# Fitting a nanobody to a MerR-type helix-turn-helix protein

How does a binder cover a surface where aromatic and aliphatic side chains lie among charges and exposed backbone? Burying the oily groups is favorable, but each polar group that loses its water needs a new partner. This is the problem posed by a site spanning loops, strands and helices on an HTH merR-type domain-containing protein from Actinomycetota.

Target sequence: MNPIDVPTEWNDSALLTFEEFCALIHIPQRTVRDWRRRGVGPRFWRFNGTGRLYTTVAEVRRFTNPVNASR

Starting nanobody (VHH): EVQLVESGGGLVQPGGSLRLSCAASGYTVSSYANGWYRQAPGKGREFVAAIFLLGFTHYADSVKGRFTISRDNSKNTVYLQMNSLRAEDTAVYYCAALLSPFDEGSYWGQGTQVTVSS

In silico complex, binder last:
């Protein structure tokens, strides 16, 4: 098992890029794009109409916490 | 209170280099994504560069290969190394702490003028 290590000093409001998220969880970008197409995985937002996707540290902590893992 | 203070701007000839600094207080630069934006007279604000929590960097296409963003956590400072400067790089440069749109908003510095002219 490869634990996801989200540093405690990262502020919950801080931004992570789409690419950074994929690197953090060790999942290929194509796979995470498929998650988004199916409406699953963490939420991403676009800023200033740039087309770039971001998520927050808070969203990543929520996504990586397997409390009561789904059946 | 959060403060960002830019410095290092000035007049430089084309092809020259400058290093901008953004000294932060009231927050720790390693806890956030940080970025640089610029605004030329009569134009809107333009993204220049960002450094993210894992050290990923993004650059505007117009500066890629010439500018390098970095940070020094021991000095709580973000840098922008600008090489091969061109006249179109003339602008006021602002540093920012990049926060989610769900927060109280990003923090901005006062700006530092960079002028590239013969």
């Amino acid at each position: 098992m490869n634990p996801i290590d989200v540093p405690t000093e990262w502020n919950d409001s801080a931004l992570l890029t789409f690419e950074e998220f994929c690197a953090l969880i060790h999942i290929p970008q194509r796979t995470v794009r498929d998650w988004r197409r199916r409406g699953v995985g963490p939420r991403f937002w676009r800023f200033n109409g740039t087309g770039r996707l971001y998520t927050t540290v808070a969203e990543v902590r929520r996504f990586t916490n397997p409390v009561n893992a789904s059946r | 209170e959060v403060q960002l203070v830019e410095s290092g701007g000035g007049l430089v000839q084309p092809g020259g280099s400058l290093r901008l600094s953004c000294a932060a207080s009231g927050y720790t630069v390693s806890s956030y994504a940080n970025g640089w934006y610029r605004q030329a007279p009569g134009k809107g604000r333009e993204f220049v560069a960002a450094i993210f929590l894992l050290g990923f960097t993004h650059y505007a296409d117009s500066v890629k290969g010439r500018f390098t963003i970095s940070r020094d956590n021991s000095k709580n400072t973000v840098y922008l190394q600008m090489n091969s400067l061109r006249a179109e790089d003339t602008a006021v440069y602002y540093c920012a702490a990049l926060l989610s749109p769900f927060d109280e908003g990003s923090y901005w510095g006062q700006g530092t003028q960079v002028t590239v002219s013969s």

Every structure and outcome here is computed, and none is measured. Residues are numbered sequentially along each chain, without an antibody numbering scheme. Each design is made from the template, meaning the best design so far, and is compared with it.

## S100G

Q: What happens when binder Ser100, in CDR3, becomes glycine?

A: Predicted affinity rises, and S100G enters the template. The backbone hydrogen bond to target Ser13 survives, since it needs no side chain. Target Phe47 now rests against the binder's own framework Phe47 instead of binder Pro101. Glycine's flexibility may let the loop settle more comfortably.

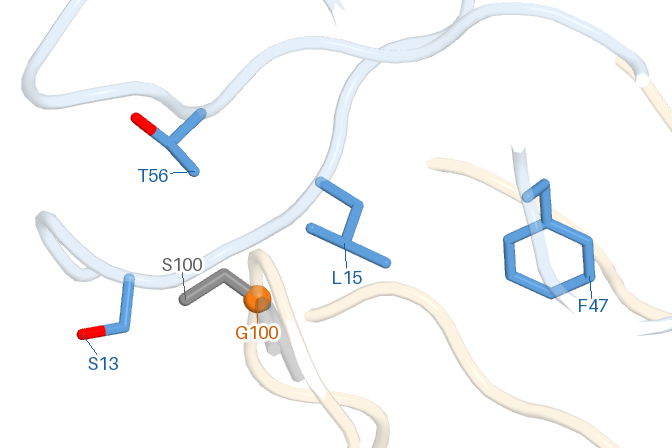
S100G near target Ser13 and Phe47, with the old side chain gray, the new one orange and target residues blue. Dashes in these pictures mark polar contacts in a single prediction; the discussion ignores those that don't recur across predictions.

## L98A and G100D

Q: How does CDR3 respond to alanine at 98 and aspartate at 100?

A: The design is predicted to bind far worse, and no reliable complex emerges. In the template, Leu98 touches target Phe47 and Gly100 bonds to target Ser13. Lost hydrophobic contact or an awkward new charge could be responsible.

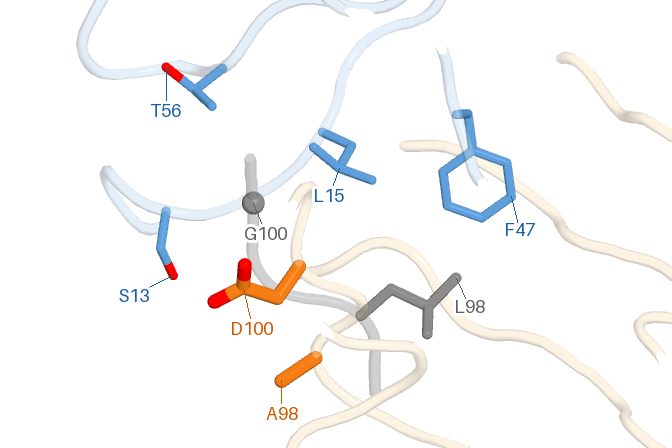
L98A and G100D with target Ser13, Leu15 and Phe47.

## L53F

Q: Can phenylalanine replace Leu53 in CDR2?

A: Predicted affinity falls sharply. The leucine nestles among target Trp10, Ala14, Leu15 and Leu16, whereas the variant cannot be placed with confidence. A rigid ring is probably too bulky for this hydrophobic patch.

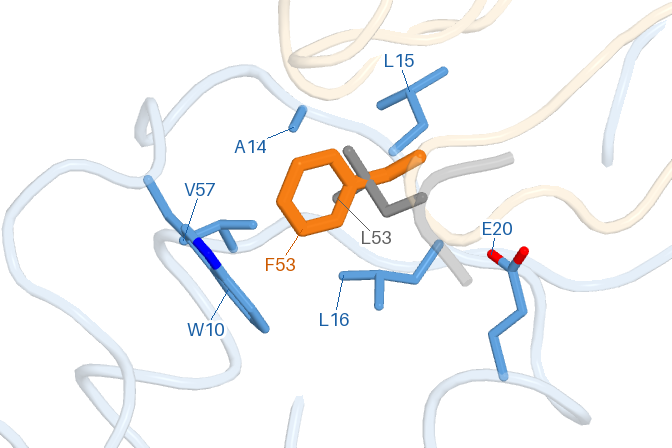
L53F with target Trp10, Ala14, Leu15 and Leu16.

## S31T, L54V and F102T

Q: What if each CDR receives a beta-branched residue?

A: This design is far inferior by the score, and its binding mode is uncertain. In the template, Ser31 hydrogen-bonds to the backbone of target Glu9, Leu54 lies against target Trp10 and Glu20, and Phe102 grazes target Trp45 and Tyr54. Branching near the backbone may disturb these fits, but no single substitution can be blamed.

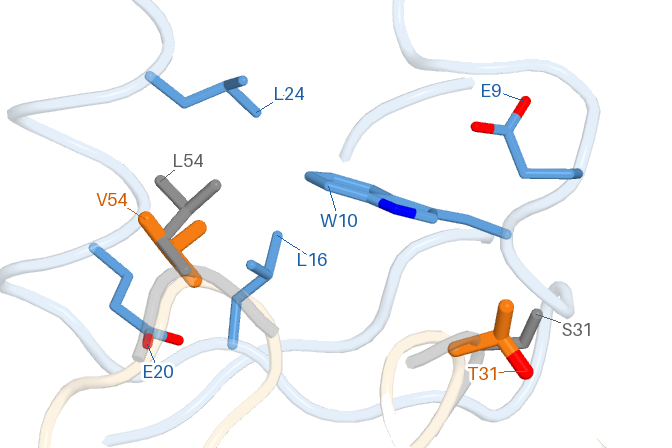
S31T and L54V with target Glu9, Trp10 and Glu20.

## F52Y

Q: What does adding a hydroxyl to CDR2's Phe52 do?

A: The variant is expected to be a weaker binder. The ring keeps target Thr17 but leaves target Leu15 and Phe47 for Glu20, while binder Phe56 loses its backbone hydrogen bond to that glutamate. The hydroxyl may draw the ring away from its nonpolar partners.

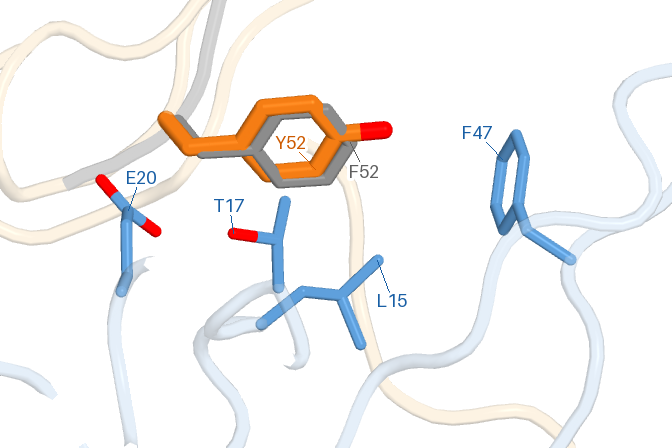
F52Y with target Leu15, Thr17, Glu20 and Phe47.

## A33M, Y59Q and G100W

Q: How do larger residues at binder positions 33 and 100 fare alongside glutamine at 59?

A: Predicted affinity drops steeply, leaving no trustworthy pose. Binder Ala33 only brushes target Leu15, Tyr59 has no steady partner, and Gly100 pairs with the backbone of target Ser13. Crowding by methionine or tryptophan is plausible, though neither is tested alone.

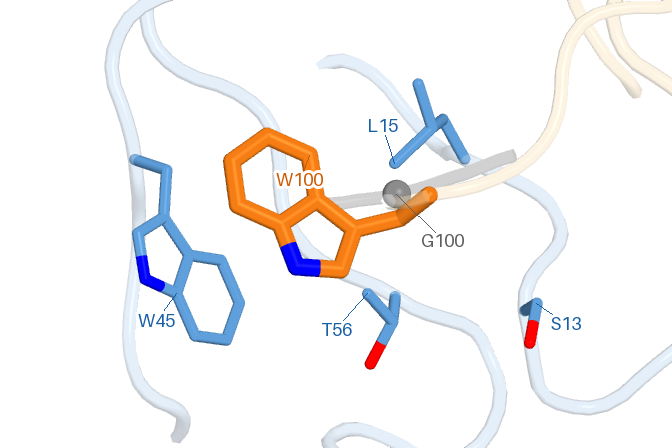
G100W with target Ser13, Leu15 and Trp45.

## L54R

Q: Binder Leu54 sits beside target Glu20, so what does arginine do there?

A: The design is predicted to bind much worse and finds no convincing placement. Leucine lies against target Trp10 as well as Glu20, and hydrogen-bonds to the latter through its backbone. A possible charge pair apparently cannot replace that compact nonpolar fit.

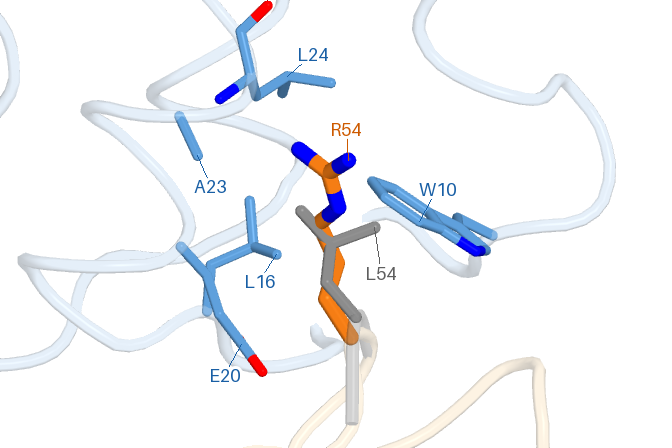
L54R with target Trp10, Glu20 and Leu24.

## S31Y and A33I

Q: What follows from enlarging two small CDR1 residues?

A: The result is far inferior by the score, with no dependable model of the complex. Tyrosine may forfeit the bond from binder Ser31 to the backbone of target Glu9, or isoleucine may crowd target Leu15.

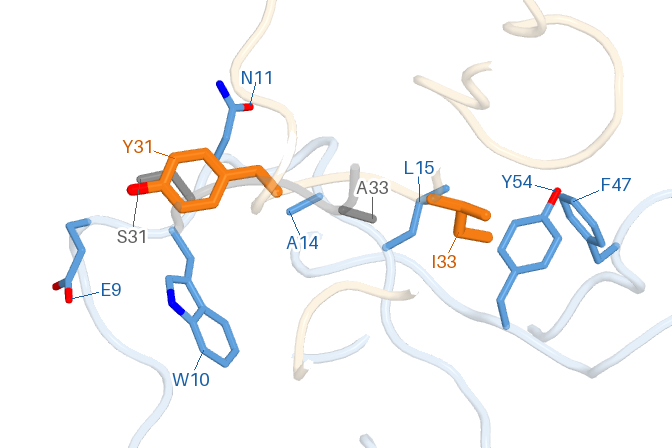
S31Y and A33I with target Glu9, Asn11 and Leu15.

## H58D

Q: What if CDR2's His58 becomes aspartate?

A: The design is predicted to bind better, and H58D joins the template. Histidine simply leans on target Arg52. Aspartate forms a salt bridge with it and hydrogen-bonds to target Thr50, which likely explains the gain. Binder Leu54 also picks up target Leu16.

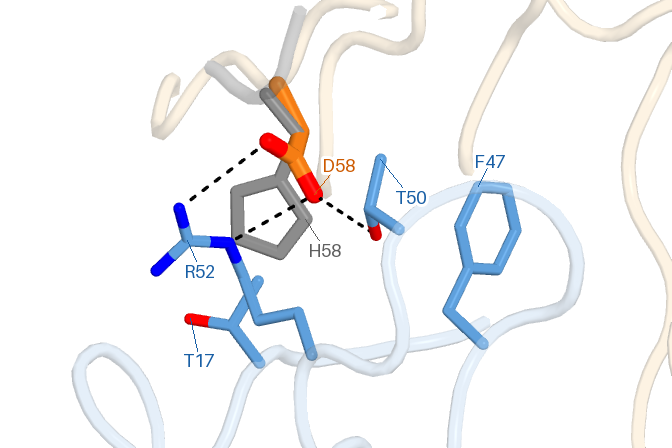
H58D with target Thr50 and Arg52.

## A50R

Q: Does arginine suit CDR2 position 50, now an alanine?

A: Predicted affinity falls. Either residue touches target Phe47, but with arginine the binder's framework Phe47 loses target Phe47, Gly49 and Thr50. The long side chain seems to displace its neighbor.

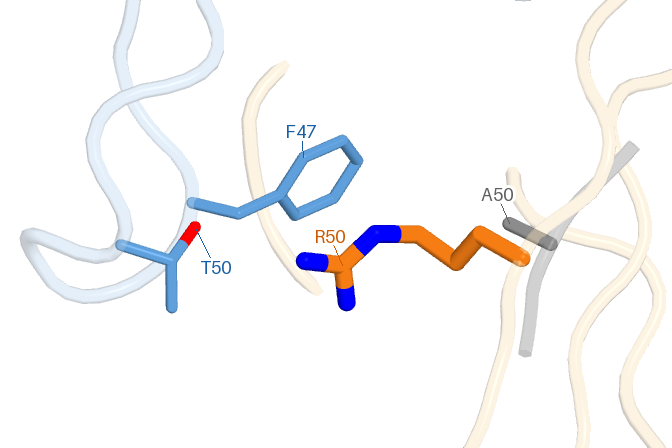
A50R with target Phe47 and Thr50.

## Y32L, A33P and D58H

Q: What comes of leucine and proline in CDR1, with histidine restored at 58?

A: This is expected to be a much weaker binder. His58 gives up the salt bridge to target Arg52 and the bond to target Thr50, reversing an earlier gain. Leu32 and Pro33 both reach target Ala14, but CDR1 hydrogen bonds to target Asn11 and Glu9 disappear, so that loop may share the cost.

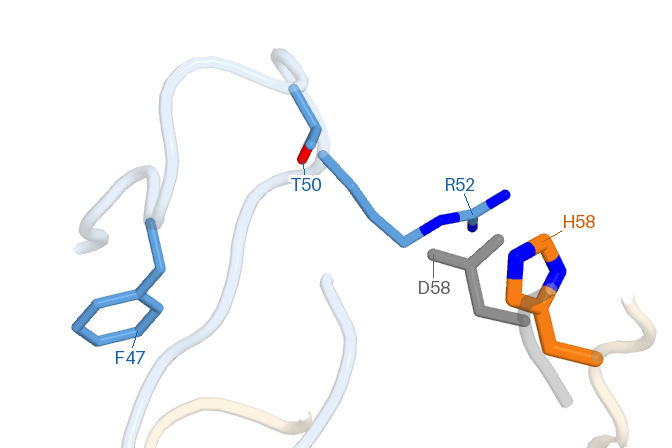
D58H with target Phe47, Thr50 and Arg52.

## L53I, D58Q and L99V

Q: How do isoleucine at 53, glutamine at 58 and valine at 99 affect the binder?

A: Predicted affinity falls a long way. Ile53 keeps target Trp10 and Leu16 but loses Ala14 and Leu15. Gln58 hydrogen-bonds to target Tyr54 but cannot form the salt bridge, while Val99 still meets target Ser13. The contacts point toward the CDR2 substitutions without separating them.

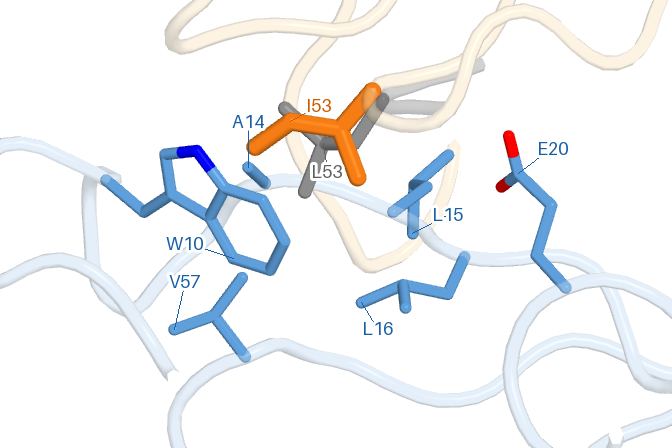
L53I with target Trp10, Ala14, Leu15 and Leu16.

## Y32L and F102G

Q: What happens when the binder sheds aromatic rings at 32 in CDR1 and 102 in CDR3?

A: The design is superior by the score, and both substitutions are kept. Leu32 trades a hydrogen bond to target Asn11 for added contact with target Ala14. Gly102 lets go of target Trp45 but retains the backbone bond to target Tyr54. With more lost than gained, the contacts do not explain the improvement. Y32L also appears in the much poorer design with A33P and D58H, a reminder that grouped substitutions cannot be judged singly.

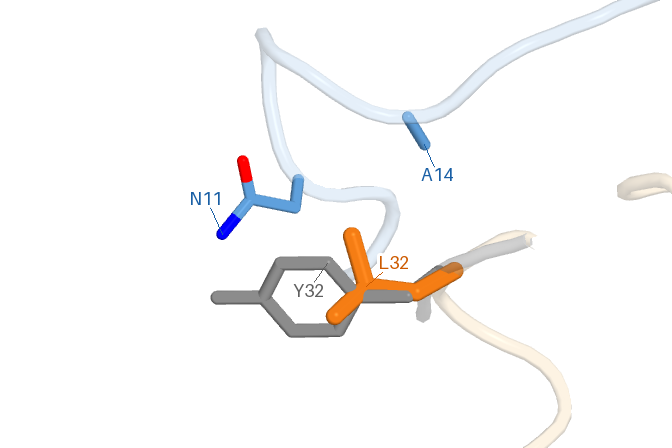
Y32L with target Asn11 and Ala14.

## D58S

Q: Can serine stand in for binder Asp58?

A: The variant is predicted to bind worse. Short and neutral, serine scarcely reaches target Arg52 and makes no bond to target Thr50. Binder Phe56 also slips off target Thr17 and Arg52. This supports the carboxylate as the useful feature at 58.

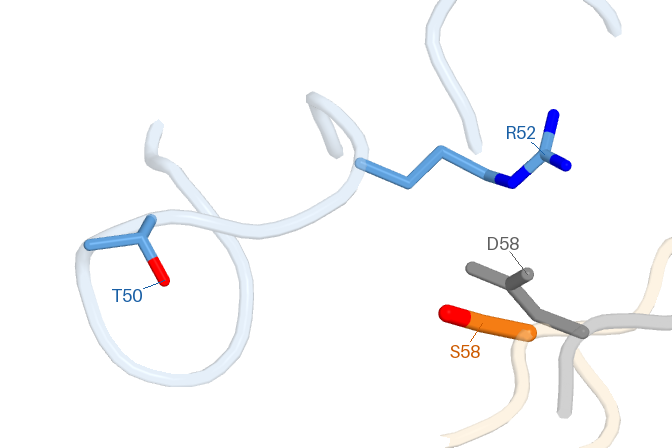
D58S with target Thr50 and Arg52.

## S30F, F56I and L99T

Q: What about phenylalanine at 30, isoleucine at 56 and threonine at 99, one in each CDR?

A: This is expected to be a stronger binder, and all three pass into the template. Ile56 keeps target Thr17 and Glu20 but releases Glu19 and Arg52, and binder Phe52 now reaches that arginine. Like their predecessors, Phe30 only skims target Trp10 and Thr99 touches target Ser13. The source of the gain is unclear.

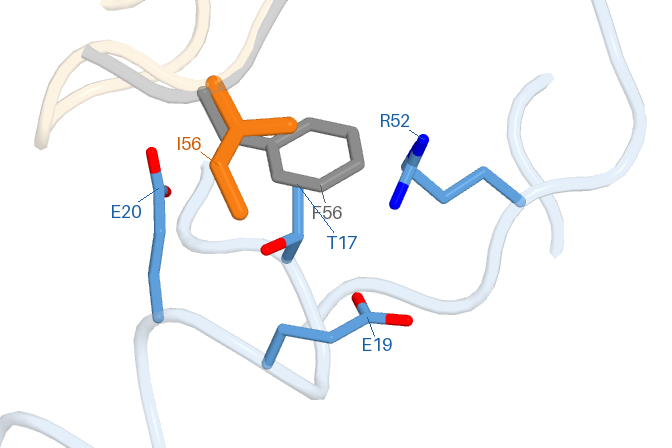
F56I with target Thr17, Glu19, Glu20 and Arg52.

## F52L and P101T

Q: How does the binder fare with leucine at 52 and threonine at 101?

A: It is far inferior by the score, and its position on the target is unresolved. In the template, Phe52 spans target Leu15, Thr17, Phe47 and Arg52, while CDR3's Pro101 rests on target Trp45 and Thr56. Losing either the broad ring or proline's rigidity could matter.

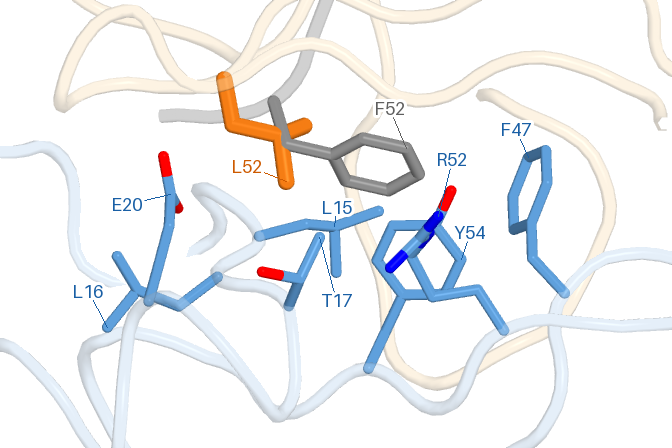
F52L with target Leu15, Thr17, Phe47 and Arg52.

## L54F, L98Y and E104L

Q: What results from aromatics at binder positions 54 and 98, plus leucine at 104 in CDR3?

A: Predicted affinity falls greatly. Phe54 adds contact with target Leu24, and Tyr98 with target Leu15. However, Glu104 hydrogen-bonds to target Asn48 and Tyr54 and lies against target Leu15 and Phe47, whereas Leu104 makes no lasting contact. That loss is a likely contributor, though it is not isolated.

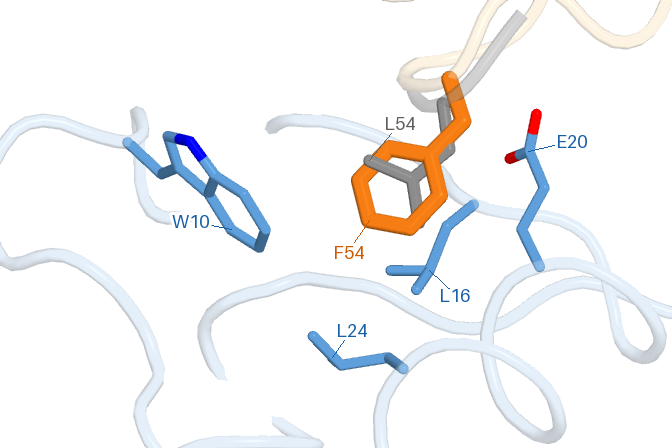
L54F with target Trp10, Glu20 and Leu24.

## L53N

Q: What if binder Leu53 becomes asparagine, similar in size but polar?

A: The design is predicted to bind worse. Asn53 preserves contact with target Trp10 and Leu16 and the backbone bond to target Leu15, but loses target Ala14. Its shape seems to fit, while burying an amide among nonpolar groups probably carries a cost.

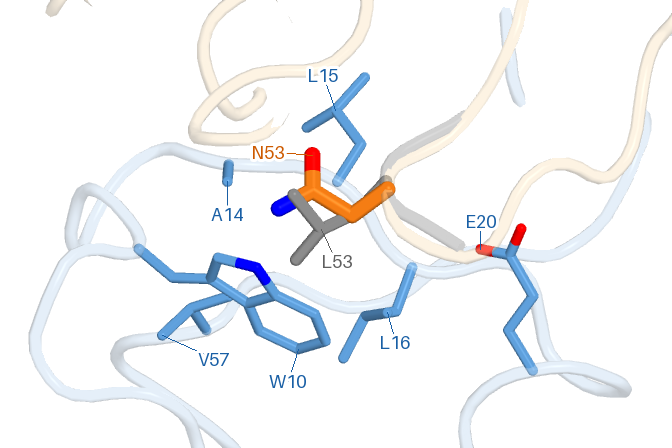
L53N with target Trp10, Ala14, Leu15 and Leu16.

## The resulting design

The best design carries S30F, Y32L, F56I, H58D, L99T, S100G and F102G. It is predicted to bind far better than the start, and its interface is modelled with confidence.

Final sequence: EVQLVESGGGLVQPGGSLRLSCAASGYTVFSLANGWYRQAPGKGREFVAAIFLLGITDYADSVKGRFTISRDNSKNTVYLQMNSLRAEDTAVYYCAALTGPGDEGSYWGQGTQVTVSS

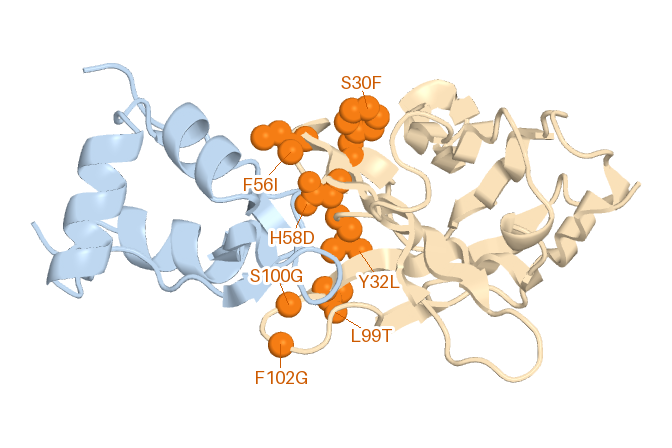
The whole final complex, with the target pale blue, the binder pale orange and side chains that differ from the start as orange spheres.

## What this target wants

The predictions favor a closely fitted hydrophobic CDR2: phenylalanine at 52 against target Leu15 and Phe47, and leucines at 53 and 54 over target Trp10 and Leu16. The binder's backbone from 54 to 56 supplies hydrogen bonds to target Glu20, and aspartate at 58 pairs with target Arg52 and Thr50.

They also favor a small residue at 50, which joins binder Phe47 and Leu98 around target Phe47, and glycine at 100 beside target Ser13. Binder Ser31, Ala33, Pro101 and Glu104 look worth keeping, although that evidence comes only from combined substitutions.

The predictions argue against arginine at 50 or 54, tyrosine at 52, an aromatic ring or amide at 53, and removing the negative charge at 58.